Substitutions in a nanobody designed against an HTH dtxR-type protein

The target was an HTH dtxR-type domain-containing protein from the Terrabacteria group.

Target sequence: MQIHESAEDYLEKILMLREENGHVRSVEIANAMGYSKPSISIAMKHLRENGLVRMDTENFIYLTEEGEAIASRIYDRHQTLTQLFVKLGVPSDIAERDACKVEHDLSPESFAALKECSRRL

Starting nanobody, numbered sequentially along the chain: QVQLVESGGGSVQAGGSLRLSCAASGQASRKRVRGWFRQAPGKEREGVAALDTMTLSTYYADSVKGRFTVSLDNAKNTVYLQMNSLKPEDTALYYCAADSSKGALSLSPSDVAYWGQGTQVTVSA

Predicted starting complex, target first:
Amino acid sequence: MQIHESAEDYLEKILMLREENGHVRSVEIANAMGYSKPSISIAMKHLRENGLVRMDTENFIYLTEEGEAIASRIYDRHQTLTQLFVKLGVPSDIAERDACKVEHDLSPESFAALKECSRRL
Amino acid sequence: QVQLVESGGGSVQAGGSLRLSCAASGQASRKRVRGWFRQAPGKEREGVAALDTMTLSTYYADSVKGRFTVSLDNAKNTVYLQMNSLKPEDTALYYCAADSSKGALSLSPSDVAYWGQGTQVTVSA
Repeated sequence: MQIHESAEDYLEKILMLREENGHVRSVEIANAMGYSKPSISIAMKHLRENGLVRMDTENFIYLTEEGEAIASRIYDRHQTLTQLFVKLGVPSDIAERDACKVEHDLSPESFAALKECSRRL
Repeated sequence: QVQLVESGGGSVQAGGSLRLSCAASGQASRKRVRGWFRQAPGKEREGVAALDTMTLSTYYADSVKGRFTVSLDNAKNTVYLQMNSLKPEDTALYYCAADSSKGALSLSPSDVAYWGQGTQVTVSA
């Protein structure tokens, strides 16, 4: 399934918040990403309709198996690119920001090449 | 299920070197921070070193700075602790730790989500 870059950002953020806090609610996503509550509500509805998240009756958000796979893939890209930039001498805060700008745009072939290059450094 | 497995402990004379390994699996392999802690007999468990797996930033206790180096092999989900210029005071049970809280980079055992079983390091005079 091809999904929009913004959906990948939401899924990655949900994964990160889960690892930090254990449970994820829409308000935490809104706060972490700086978006309005109505915008988050629309985004979560789209993710649910596409089978990428589910919500319980207390409004906790969970990644589905498919959502987990996408989130994990983008997280791997984020980590790989951040580490690569740091190894090349980029300050860590800049490296993380620039990784966010690049992580959605690489072909699988280019990413695999960059990951192998980073491993050798 | 054990999700952090330490290896590489042993006995060495003062001035020697040892390299500890910690392989992560399951949920522990997804935690952003890796750390090494140690506990000498009759003492509290103390932080030794930590690594942020996102940025590769490293942090060390003052007592080991310049002698110990923590590193990461992402492909193997394995963190290493290279221990050089070992002293008898380094004798302890060494634990691998994993957590997602950036506060765990403060080397505090209260912030740790996962612990390994420990590997013994003994440094003789």

All structures and binding outcomes described here were computational predictions, and none came from an experiment.

The first variant was R30Y+K31A+M54F+S110A. In the binder's CDR1, R30 and K31 had formed salt bridges with target E19, with R30 also close to the like charge of target R18. M54 in CDR2 had rested against target Y75, H78, Q79, T82 and E96, while S110 in CDR3 had no stable contact. The variant was predicted to bind better and became the incumbent. Y30 lay against target L15, E19, S72 and Y75, with a backbone hydrogen bond to Y75, and A31 touched E19. F54 kept the methionine's partners except E96 and added a main-chain hydrogen bond with target Q83. Binder Q27 and Y114 reached target R18 and E19, respectively, while binder T55 lost target E96. Aromatic packing and relief of charge repulsion may have outweighed the lost salt bridges, though no single substitution could be credited.

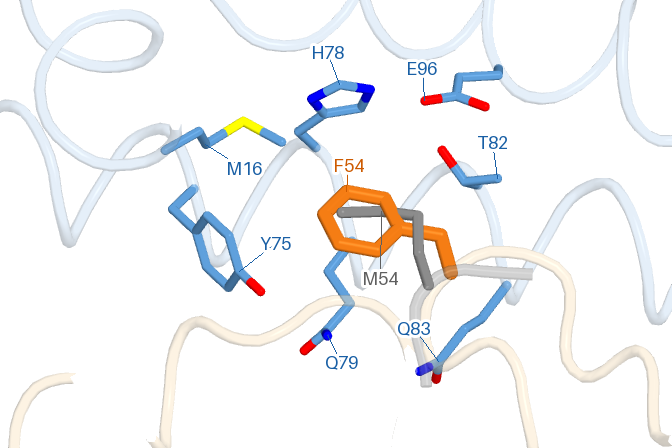
M54F near target Y75, H78, Q79, T82 and Q83, with the old side chain in gray, the new one in orange and target residues in blue. Only one of the repeated predictions is pictured each time, with dashes for its possible hydrogen bonds; the text counts only contacts that most of the models share.

Y30G+A31P+T55S+L56V altered the CDR1 pair that touched target L15, E19, S72 and Y75, along with CDR2 residues T55, against target S92, and L56, against target Q83 and K87. It was predicted to bind far worse, and no reliable pose emerged. Removing a ring, constraining the loop with proline and shortening side chains could each have contributed.

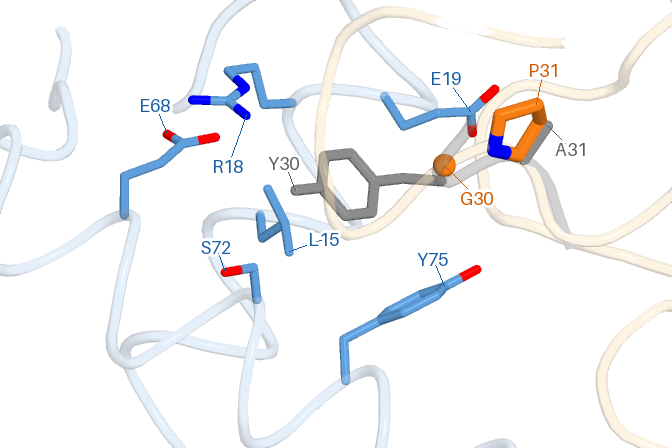
Y30G+A31P, overlaid on the earlier pose, near target L15, E19, S72 and Y75.

R32K exchanged the CDR1 arginine that formed a salt bridge with target E96. This was predicted to destabilize the complex, and the incumbent stayed. K32 kept the bridge, and binder Y114 gained a hydrogen bond to the backbone of target E19, so the contacts did not explain the decline. Arginine's longer reach and broader charged group may have suited the glutamate better.

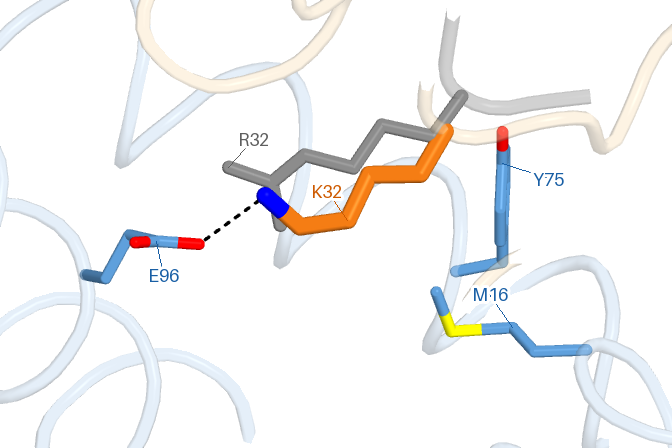
R32K with target M16, Y75 and E96.

Y30K replaced only the tyrosine lying against target L15, E19, S72 and Y75. The variant was predicted to bind far worse and could not be placed on the target with confidence. A flexible, charged chain was probably a poor substitute for a ring between leucine and tyrosine, particularly with the positive target R18 nearby.

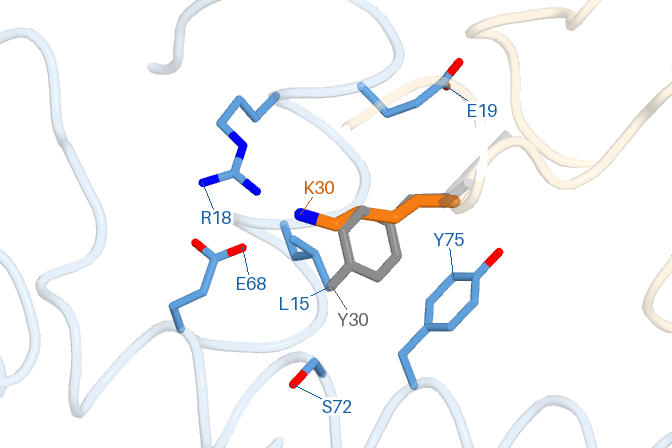
Y30K, overlaid on the earlier pose, among target L15, R18, E19, S72 and Y75.

Y30W+T53N+F54V+T55E changed the same tyrosine and a stretch of CDR2. There, T53 had hydrogen-bonded to target Q79 and, through backbone, to Q83; F54 had covered target Y75, H78, Q79 and T82; and T55 had touched target S92. The combination was predicted to destabilize the complex greatly, leaving no dependable pose. Tryptophan may have been too bulky, valine too small or glutamate too near target E96, but these effects could not be separated.

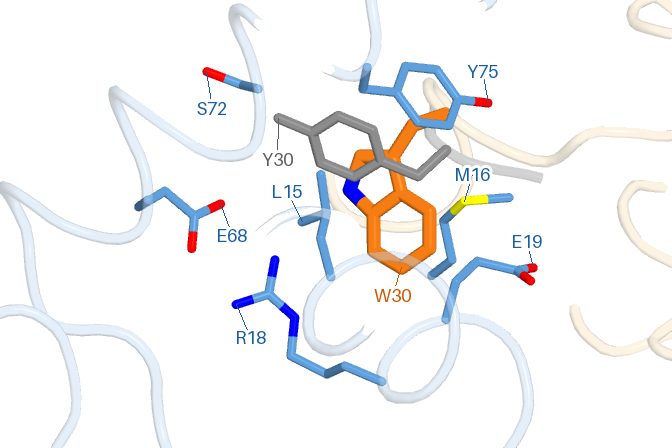
Y30W, overlaid on the earlier pose, near target L15, R18, E19, S72 and Y75.

G103K added a side chain at a CDR3 position with no steady target contact. It was predicted to bind better and replaced the incumbent. K103 made no lasting contact either, although binder F54 gained target M16 and binder Y30 lost target E19. These shifts did not clearly explain the gain, which might have reflected a less flexible loop or added positive charge near an acidic surface.

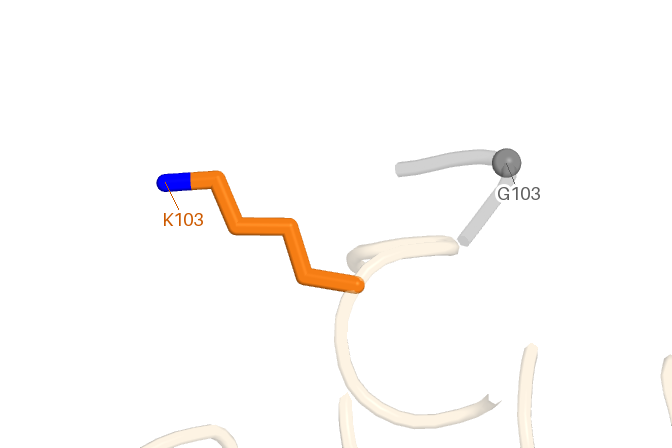
G103K, with the old binder overlaid on the new pose and no target residue close enough to draw.

D99F replaced a CDR3 aspartate that likewise had no persistent contact with the target. The substitution was predicted to stabilize the complex and was carried forward. F99 remained off the interface, but binder Y114 gained a hydrogen bond to the backbone of target E20. The benefit was probably indirect, perhaps through loop repositioning or removal of a negative charge from a loop facing target glutamates.

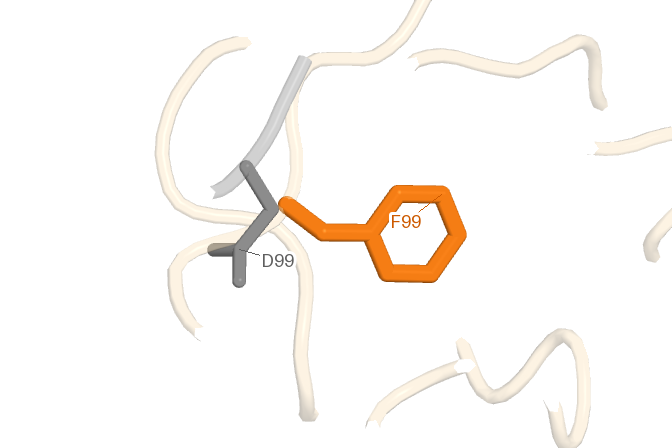
D99F, with no target residue near enough to be shown.

The next variant was Y30R+A31G+F54Y+L56I. In the incumbent, Y30 met target L15 and Y75 and hydrogen-bonded to S72, while A31 grazed Y75. F54 lay against target M16, Y75, H78, Q79 and T82, and L56 against target Q83 and K87. The variant was predicted to bind far worse, with no trustworthy pose. Arginine had been accommodated at position 30 in the starting design, but losing the ring plausibly hurt here, as it had with lysine. The conservative CDR2 substitutions could not be judged separately.

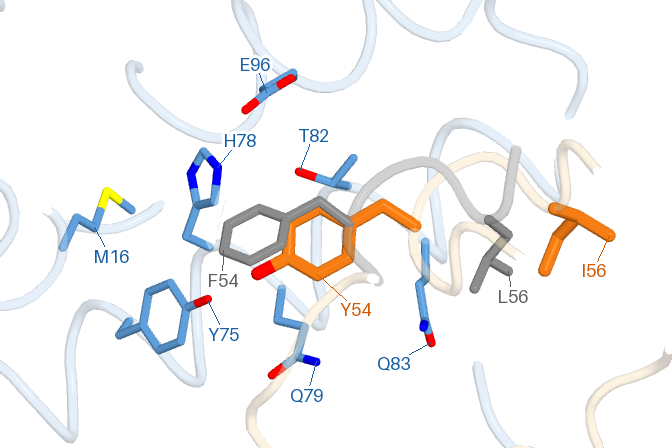
F54Y+L56I with target residues including Y75, H78, Q79, T82 and Q83.

L56E put an acid in place of the CDR2 leucine resting on target Q83 and K87. It was predicted to destabilize the complex severely, and its placement was uncertain. Although glutamate might in principle pair with K87, the result suggested that this site depended on nonpolar contact with the hydrocarbon portions of those target side chains.

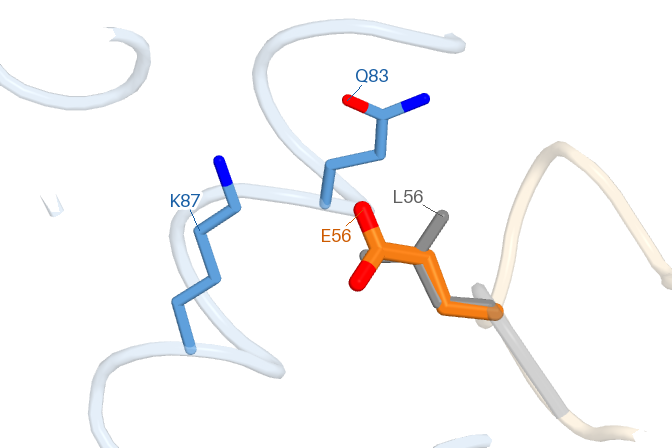
L56E, overlaid on the earlier pose, beside target Q83 and K87.

S57K+T58E+A104S+S106T changed CDR2 and CDR3 residues that lacked stable target contacts, apart from a glancing one between binder S57 and target S92. This variant was predicted to bind better and became the incumbent. None of the new side chains steadily touched the target, but target E19 gained packing from binder Q27, a hydrogen bond from binder S100 and a backbone hydrogen bond with binder S101. The substitutions may together have settled the loops around that glutamate.

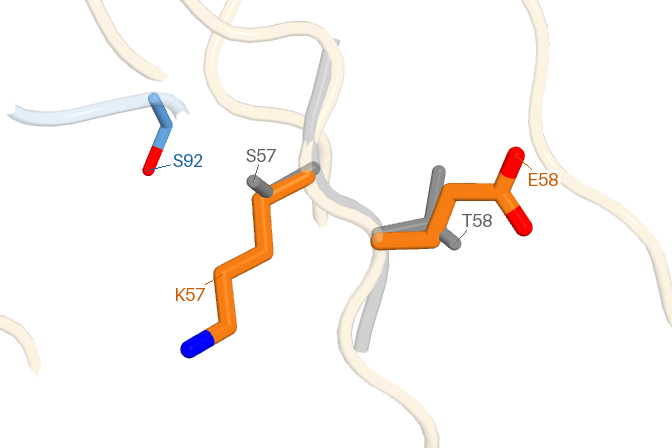
S57K+T58E near target S92.

Y30V+F54S+S101I+Y114H replaced Y30, then against target L15, S72 and Y75, and F54, against target Y75, H78, Q79 and T82. In CDR3, S101 had hydrogen-bonded to the backbone of target M16 and to E19, while Y114 had lain against target E19 and E20 and hydrogen-bonded to their backbone. The variant was predicted to bind far worse, and no convincing complex was obtained. Shrinking the aromatic residues while removing the serine hydroxyl probably disturbed several parts of the interface at once.

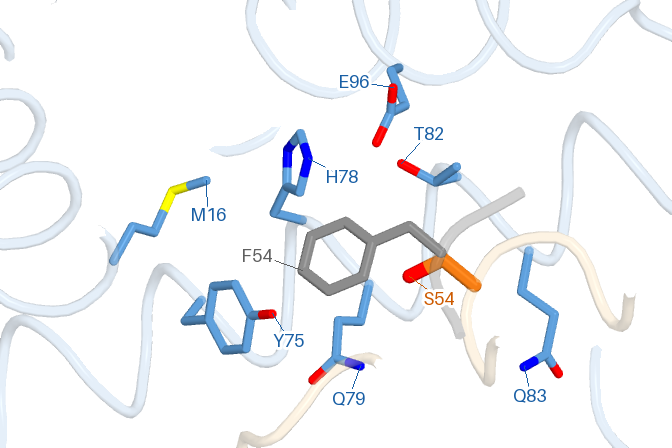
F54S with target Y75, H78, Q79, T82 and Q83.

T53P replaced the CDR2 threonine that hydrogen-bonded to target Q79 and, through backbone, to Q83. This was predicted to destabilize the complex greatly, and no pose could be trusted. Proline lacks both a hydroxyl and a backbone amide hydrogen, and it may also have distorted the loop carrying binder F54.

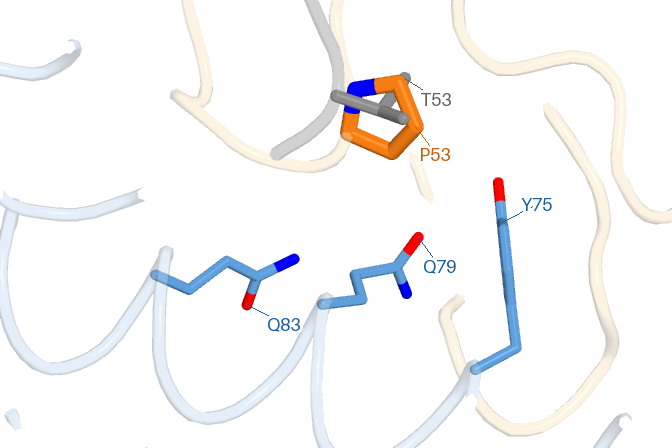
T53P near target Y75, Q79 and Q83.

Y30H put a smaller aromatic ring in place of the tyrosine against target L15, S72 and Y75. It was predicted to bind far worse. H30 nevertheless touched target L15, E19 and Y75, hydrogen-bonded to S72 and made a backbone hydrogen bond with Y75. Elsewhere, binder Q27 lost its hydrogen bonds to target R18 and the L15 backbone, and binder S100 lost its bond to target E19. The smaller, more polar ring may have supported the surrounding network less well despite its own contacts.

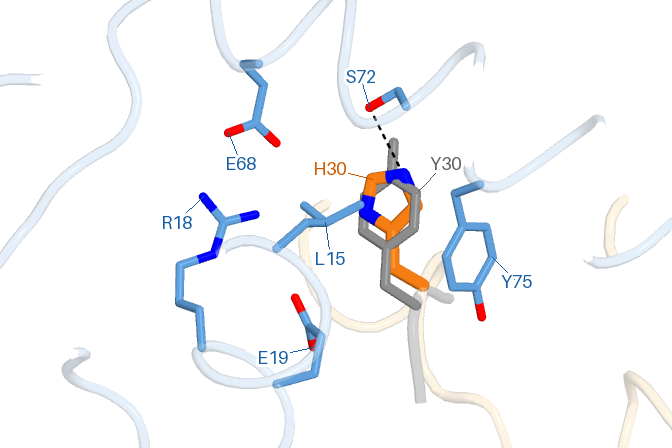
Y30H among target L15, R18, E19, S72 and Y75.

Y30V+T53Q+T55Q+S101R altered the same tyrosine, the threonines contacting target Q79, Q83 and S92, and the serine bonded to target M16 and E19. The set was predicted to destabilize the complex severely and gave no credible pose. Loss of the ring was a plausible cause, as was crowding by long side chains where short ones had fitted.

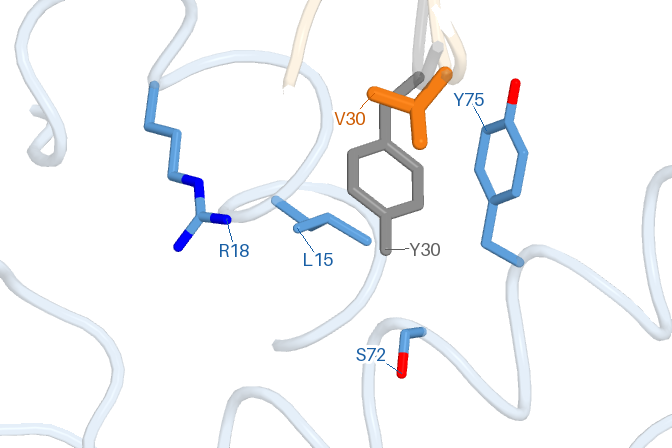
Y30V, overlaid on the earlier pose, near target L15, R18, S72 and Y75.

T53V+T55S+S100R+A113I changed those threonines, again contacting target Q79, Q83 and S92, together with CDR3 residues S100, hydrogen-bonded to target E19, and A113, which brushed it. The variant was predicted to bind far worse. V53 made only backbone hydrogen bonds to target Q79 and Q83, and S55 lightly touched target T82, V86 and S92. R100 merely grazed target E20, while I113 lay against E19. Binder Y30 gained a backbone hydrogen bond to target Y75, but binder Q27 lost contacts with target L15 and E19, and binder S101 lost its bond to target M16. Removing the hydroxyls at positions 53 and 100 may have loosened the polar network.

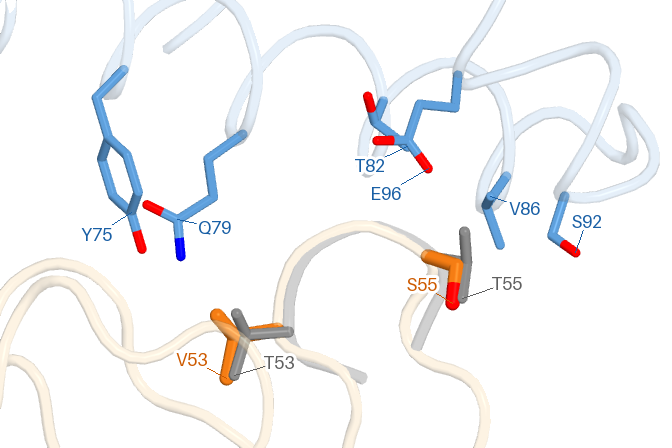
T53V+T55S with target Y75, Q79, T82, V86, S92 and E96.

The best design overall carried R30Y+K31A+M54F+S57K+T58E+D99F+G103K+A104S+S106T+S110A. It was predicted to bind far better than the start, with a confidently modelled interface.

Final sequence: QVQLVESGGGSVQAGGSLRLSCAASGQASYARVRGWFRQAPGKEREGVAALDTFTLKEYYADSVKGRFTVSLDNAKNTVYLQMNSLKPEDTALYYCAAFSSKKSLTLSPADVAYWGQGTQVTVSA

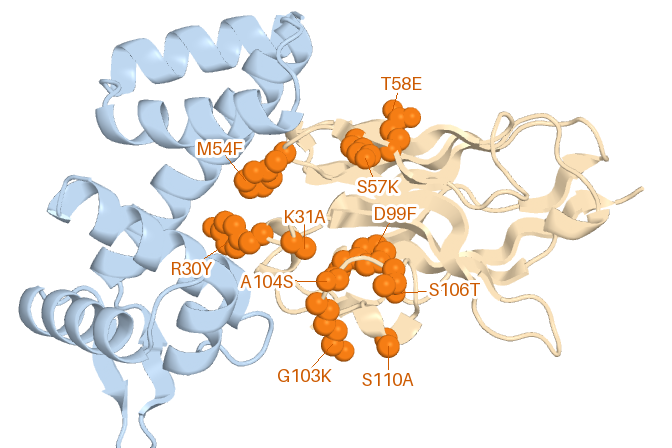
The whole final complex, with the target in pale blue, the binder in pale orange and side chains that differ from the start as orange spheres.

Taken together, the predictions favored aromatic residues on either side of target Y75: tyrosine at binder position 30, against L15 and S72, and phenylalanine at 54, against H78, Q79 and T82, although the latter was never varied alone. They also favored arginine at 32 for target E96, threonine at 53 for target Q79 and Q83, and nonpolar leucine at 56 for target Q83 and K87. Binder T55 rested on target S92, and framework N74 hydrogen-bonded to target Q83. Around target E19, the preferred model used hydrogen bonds and packing from binder Q27, S100, S101 and Y114, with binder K102 forming a salt bridge to target E28. The substitutions to avoid, by these predictions, were lysine or histidine at 30, proline at 53, glutamate at 56 and, less severely, lysine at 32. Once the aromatic residues were in place, predicted gains came from leaving the main contacts intact and adjusting loop positions beside the interface, such as 99 and 103.